# Design review: a nanobody against a BRCT domain of PAX-interacting protein 1

The site on this BRCT domain of bovine PAX-interacting protein 1 poses a problem of mixed chemistry. Its largely helical surface places aromatic and aliphatic side chains alongside acidic and small polar ones, so a binder has to cover the greasy parts without stranding polar groups away from water.

Target sequence: ESCQIFFGITACLSQVSPEDRSALWAMLTFHGGGCQLNLNRKCTHLVVPEPKGEKYECALRRASIKIVTPDWVLDCISEKTRKDEALYHP

Starting nanobody: QLQLVESGGGLVQAGGSMRLSCAASGSIDDSIMGWHRQAPGKQRELVAAIHDGETKYDDSVKGRFTISRDNTKNTVYLQMNSLKVEDTAVYYCARFRVARGRLEAYWGQGTQVTVSS

Numbering runs sequentially along each chain and follows no antibody scheme. At the start, the nanobody's CDR2 gathers around target F30, its CDR3 reaches target A23, M27 and L74, and its framework meets target E19, S22 and W25. All structures and binding effects described here are computed, and none has been measured. Each mutant is built on the baseline, the best design so far, and compared with it.

## 1. A49L

Binder A49, in CDR2, touches target F30. The calculation favors leucine here, and A49L enters the baseline. L49 keeps the F30 contact and extends to target A26 and T29, although binder H36 loses its hydrogen bond to target S22. The larger hydrocarbon side chain probably fills space that alanine leaves empty against the helix.

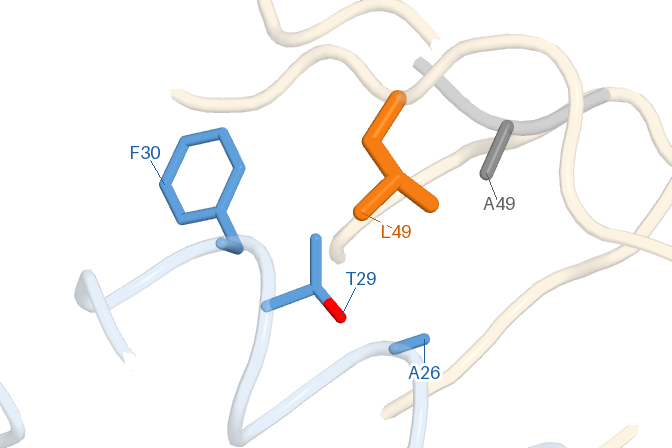
A49L beside target A26, T29 and F30, with the old side chain in gray, the new one in orange and target residues in blue. Here and below, any dashes link polar atoms that lie close in one sampled model; only those that persist from model to model count as bonds in the text.

## 2. D52P + K56Q

In CDR2, D52 has no stable contact with the target, while K56 lies against target F30. The mutant is far inferior by the score and is dropped. It cannot be placed reliably on the target, so its contacts are unknown. Proline may distort the loop, or glutamine may be a poor replacement for lysine's long hydrocarbon stem.

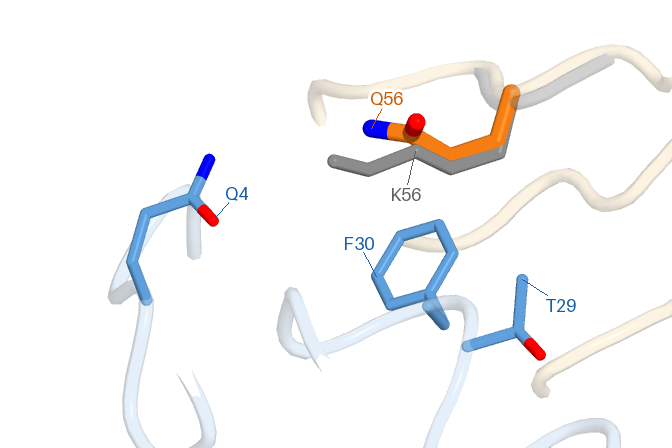
K56Q near target Q4, T29 and F30, with the mutant laid onto the baseline pose.

## 3. I28L + R102Y

I28 in CDR1 makes no lasting target contact, and R102 in CDR3 only grazes target L74. This pair is superior by the score, and both substitutions are carried forward. The new side chains engage the target no more than the old ones. Elsewhere, binder F96 gains contact with target M27, binder V98 reaches target I77, and binder Q43 hydrogen-bonds to target R21. The benefit may be indirect, perhaps through loop shape, and cannot be assigned to either substitution.

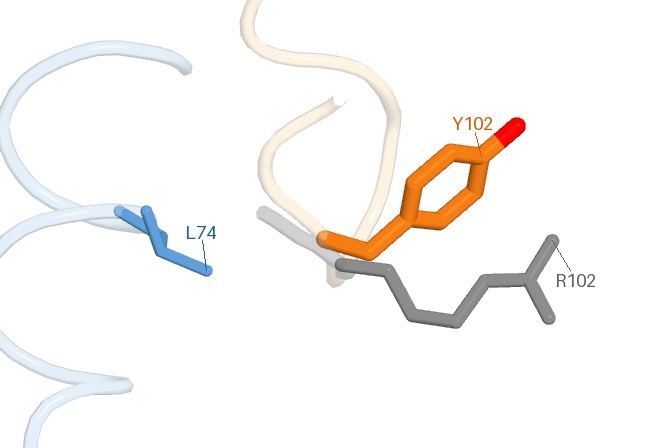
R102Y beside target L74.

## 4. L103I

L103 in CDR3 rests on target A23, M27 and L74. The calculation rates isoleucine about the same, so the baseline keeps leucine. I103 holds those contacts and adds target L24, which suggests that this nonpolar patch accepts either branching pattern.

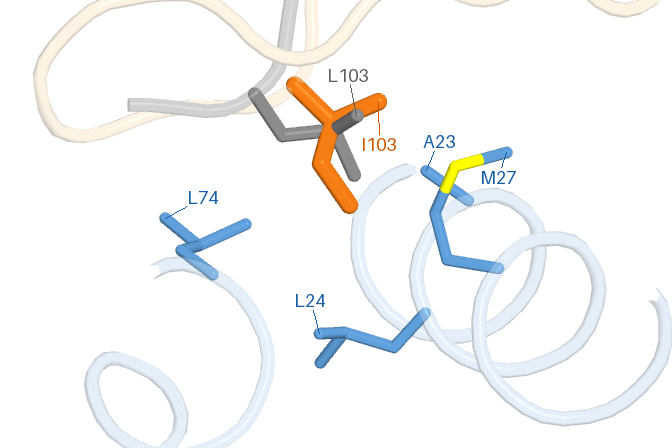
L103I among target A23, L24, M27 and L74.

## 5. H51L + L103W

H51 in CDR2 touches target F30, and binder L103 covers target A23, M27 and L74. The calculation disfavors the combination. L51 still meets F30 and W103 spreads to target D20 and L24, but binder I32 and F96 both lose target M27. The bulky indole may displace its neighbors, though losing the ring at position 51 could also contribute.

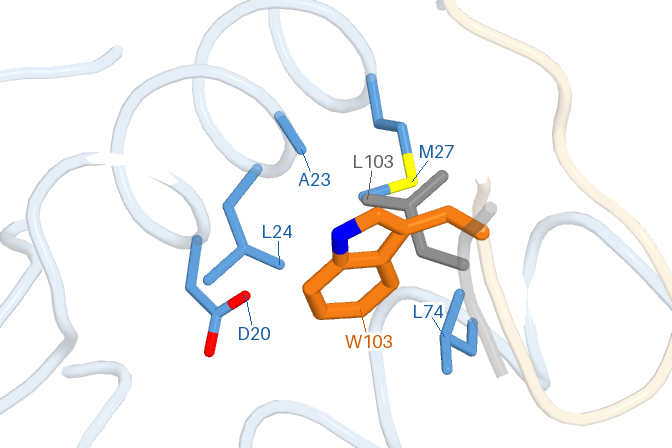
L103W among target D20, A23, L24, M27 and L74.

## 6. H51Y + A99S

Binder H51 sits against target F30, while A99 in CDR3 just brushes target S78. By the score, the mutant is level with the baseline, and neither substitution is kept. Y51 reaches target H31 as well as F30. Gains and losses elsewhere may cancel: binder I32 picks up target A26, for example, while binder F96 releases target M27.

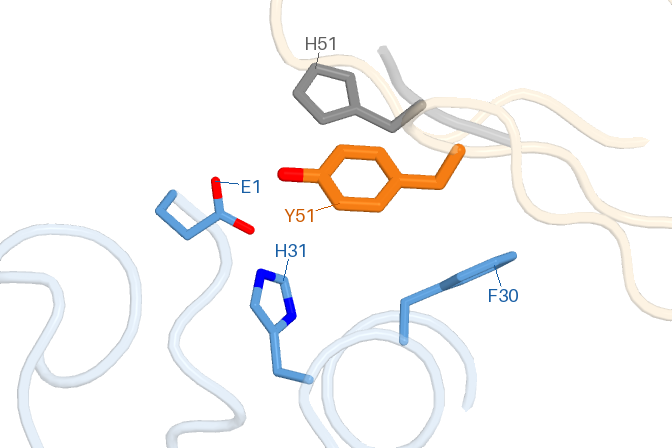
H51Y near target E1, F30 and H31.

## 7. E54G + K56T

E54 in CDR2 hydrogen-bonds to target S2 and, like binder K56, leans on target F30. This mutant is strongly disfavored by the calculation. No dependable binding geometry emerges. Shortening both side chains plausibly uncovers F30, and glycine may also loosen the loop.

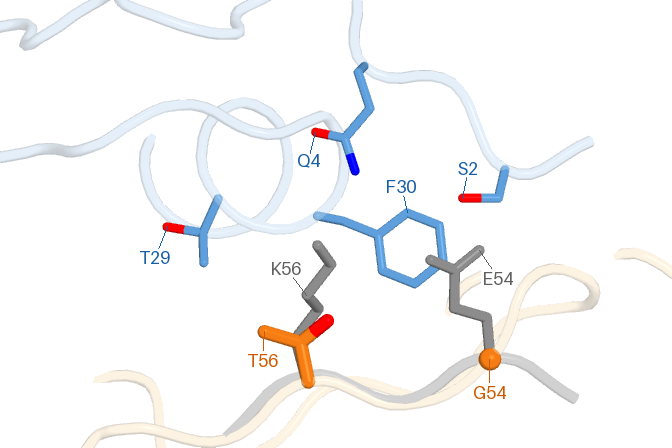
E54G + K56T near target S2, Q4, T29 and F30, with the mutant laid onto the baseline pose.

## 8. H51Y + V98F

Binder H51 contacts target F30, and V98 in CDR3 nestles against target L74 and I77. The score places the mutant far below the baseline, and its position on the target is uncertain. Since H51Y is tolerated in mutant 6, suspicion falls on F98, whose ring may be too large for the space valine occupies.

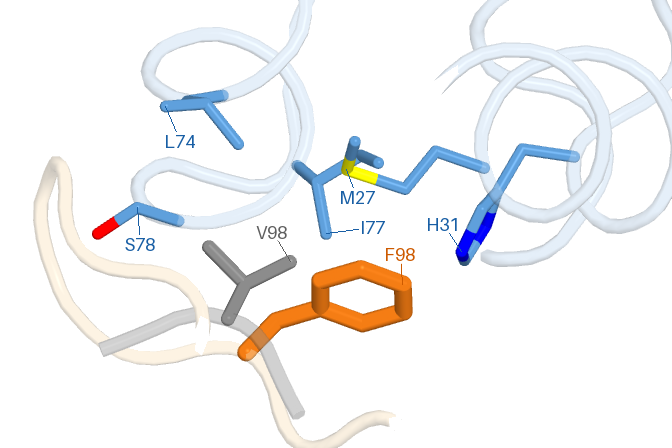
V98F near target M27, H31, L74, I77 and S78.

## 9. I32L + K56S

I32 in CDR1 touches target M27 and F30, and binder K56 also borders F30. The result is inferior by the score. L32 adds target A26 and S56 still reaches F30, while the hydrogen bond from binder Q43 to target R21 disappears. These contacts explain little. A cost for shortening K56 would fit mutants 2 and 7, but each case includes a second substitution.

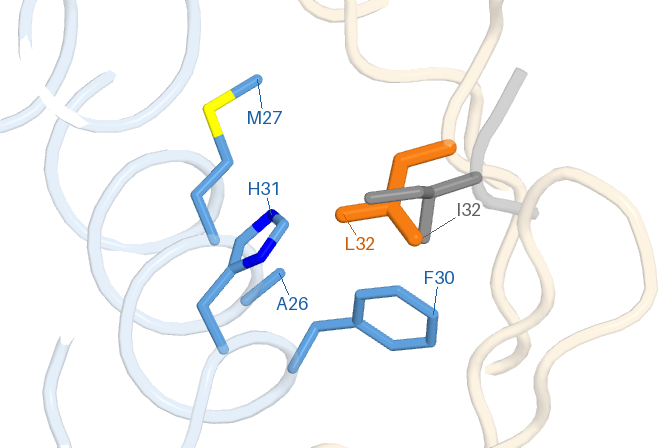
I32L beside target A26, M27, F30 and H31.

## 10. I32V + L49E

Binder I32 lies on target M27 and F30, and binder L49 on target A26 and F30. The calculation heavily disfavors this pair. The nanobody adopts a different pose, with V32 against target L74 and E49 touching F30 while hydrogen-bonding to target H31. Burying a carboxylate on a nonpolar surface is costly and may drive the shift, although the smaller valine could share the blame.

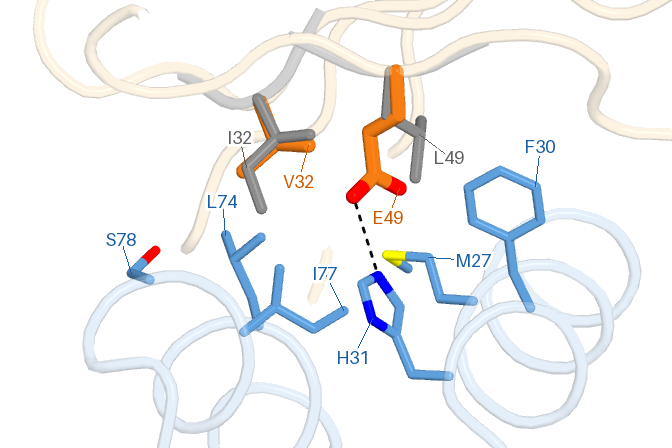
I32V + L49E near target M27, F30, H31 and L74, with the old binder laid onto the new pose.

## 11. H51K + Y102L

Binder H51 meets target F30, whereas binder Y102 only skims target L74. The mutant is disfavored by the calculation. Both replacements keep those contacts, but binder F96 loses target M27. Lysine may cover F30 less well than a flat ring does, or Y102 may help shape CDR3; the contacts do not settle the matter.

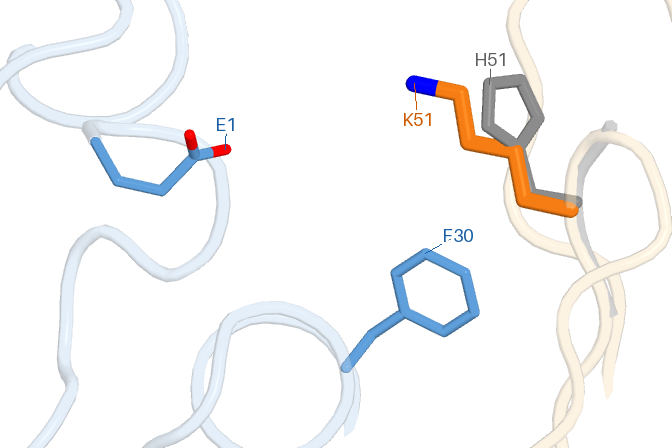
H51K near target E1 and F30.

## 12. H51Y + A105K

Binder H51 rests on target F30, and A105 in CDR3 has only a glancing contact with target A23. The mutant proves superior by the score, so both substitutions join the baseline. Y51 spans target F30 and H31, while K105 lies along target E19 and forms a salt bridge with target D20. Because H51Y brings no net gain in mutant 6, charge pairing at this acidic edge is the likelier cause, although A105K is not tested alone.

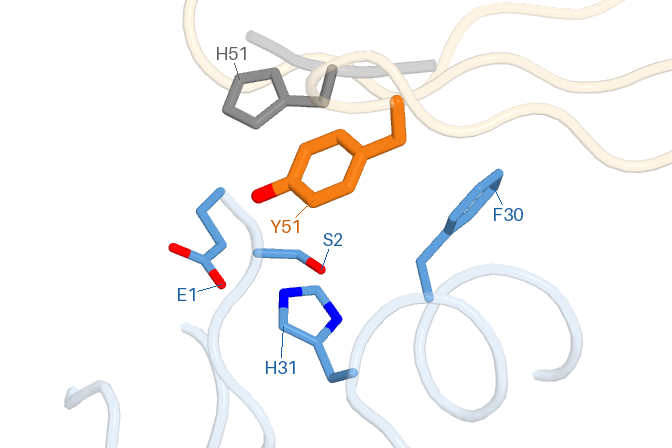
H51Y near target E1, S2, F30 and H31.

## 13. F96A + Y102T

In CDR3, F96 presses against target S22 and A23, and Y102 is at the margin of target L74. The calculation disfavors the mutant by a wide gap. A96 scarcely reaches target A23 and M27, and T102 remains peripheral. Removing the phenyl ring probably leaves a hollow over the helix, though an indirect cost at position 102 is also possible.

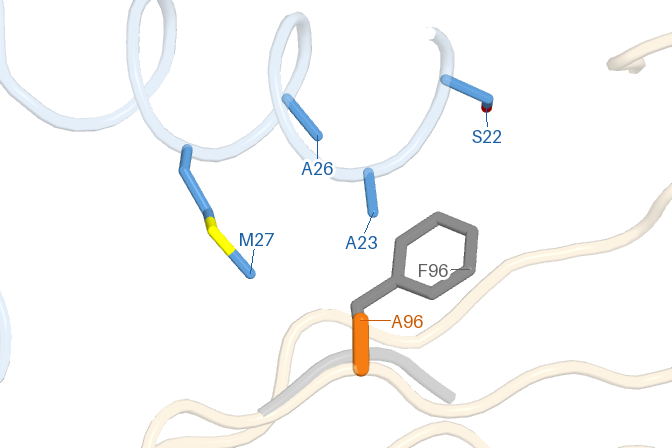
F96A beside target S22, A23, A26 and M27.

## 14. A99S

Binder A99 has no persistent target contact in this baseline. Serine leaves the score essentially unchanged, and alanine stays. S99 also finds no steady partner on the target, which probably explains why the added hydroxyl matters so little.

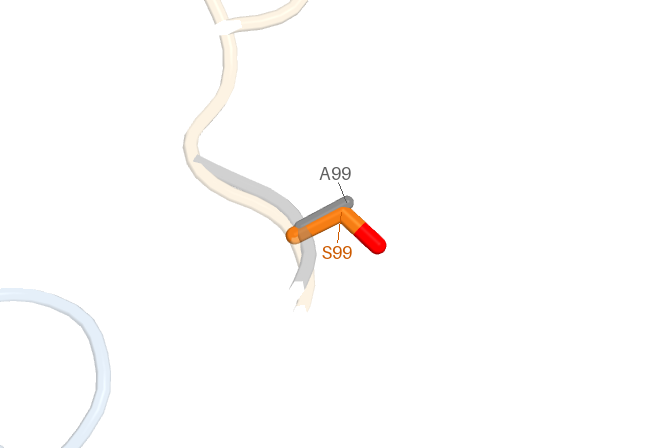
A99S, with no target residue close enough to be drawn.

## 15. L49I + Y51W

Binder L49 contacts target W25, A26 and F30, and binder Y51 contacts target F30 and H31. The calculation has no clear preference, so the baseline stands. I49 gives up W25, while W51 extends to target A26, M27 and I77, and binder R100 gains a salt bridge with target E79. Losses may offset these gains: binder I32 leaves target A26 and F30, and binder D52 loses its hydrogen bond to the backbone of target S2.

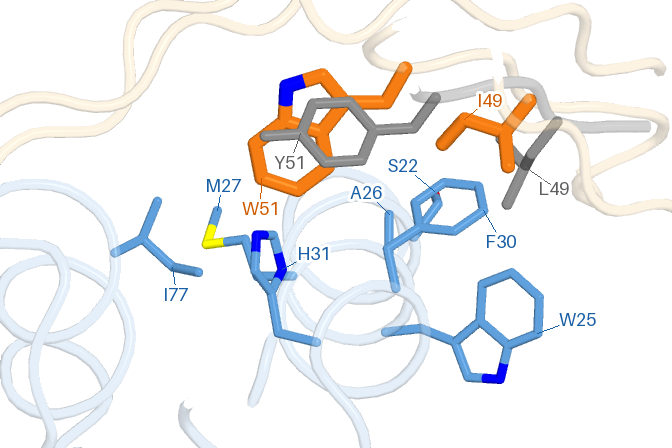
L49I + Y51W among target W25, A26, M27, F30, H31 and I77.

## 16. L49F + Y51T

Binder L49 again starts against target W25, A26 and F30, with binder Y51 on target F30 and H31. By the score, this mutant is greatly inferior. F49 trades W25 for target S22, T51 retains only F30, and the hydrogen bond from binder D52 to target S2 is lost. Phenylalanine may fit poorly where leucine sits, threonine may be too short to replace a ring, or both.

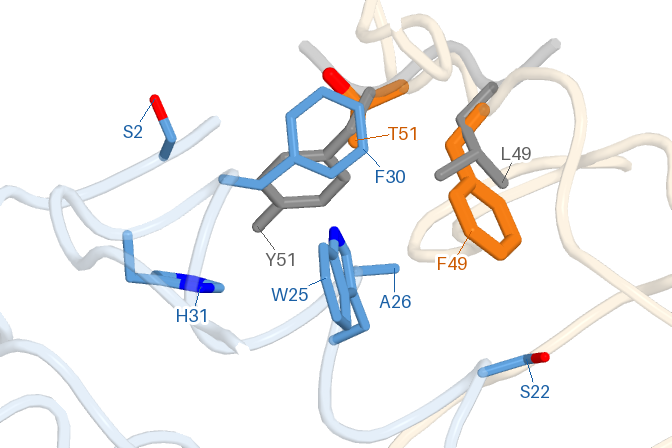
L49F + Y51T near target S2, S22, W25, A26, F30 and H31.

## The resulting design and what the target wants

The best design is mutant 12, which carries I28L + A49L + H51Y + R102Y + A105K. It is far superior to the starting nanobody by the score, although its interface is predicted with only moderate confidence.

Final sequence: QLQLVESGGGLVQAGGSMRLSCAASGSLDDSIMGWHRQAPGKQRELVALIYDGETKYDDSVKGRFTISRDNTKNTVYLQMNSLKVEDTAVYYCARFRVARGYLEKYWGQGTQVTVSS

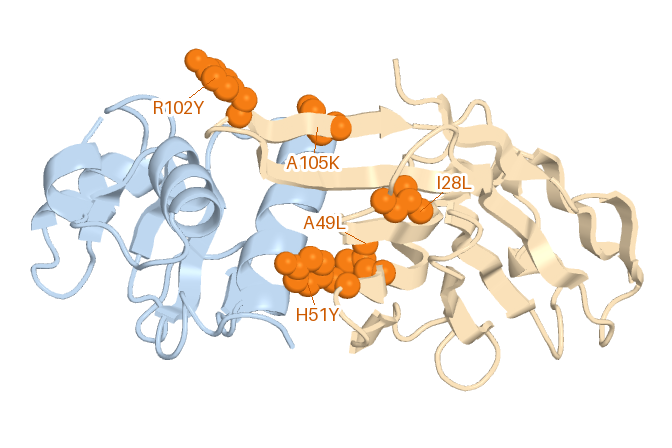
The final complex, with the target in pale blue, the binder in pale orange and the side chains that differ from the start as orange spheres.

The predictions favor a binder that surrounds target F30, here with I32, L49, Y51, E54 and K56. Position 49 does best with a medium aliphatic side chain, and A49L is the only gain traced to a single substitution. Position 51 accommodates histidine, tyrosine or tryptophan, whereas every mutant without a ring there is disfavored.

In CDR3, the predictions favor keeping F96 over target S22 and A23, a compact V98 against target M27, L74 and I77, and leucine or isoleucine at 103. A lysine at 105 complements target E19 and D20. Binder L28 and Y102 are favored as a pair despite little direct contact, and position 99 accepts alanine or serine.

The changes to avoid are inferred from paired substitutions, so each is tentative: a negative charge or aromatic ring at binder position 49, large rings at 98 or 103, shorter side chains at 56 or 96, proline at 52 and glycine at 54. Overall, the predictions favor closely fitted nonpolar side chains across the target's helices, with a positive charge at their acidic edge.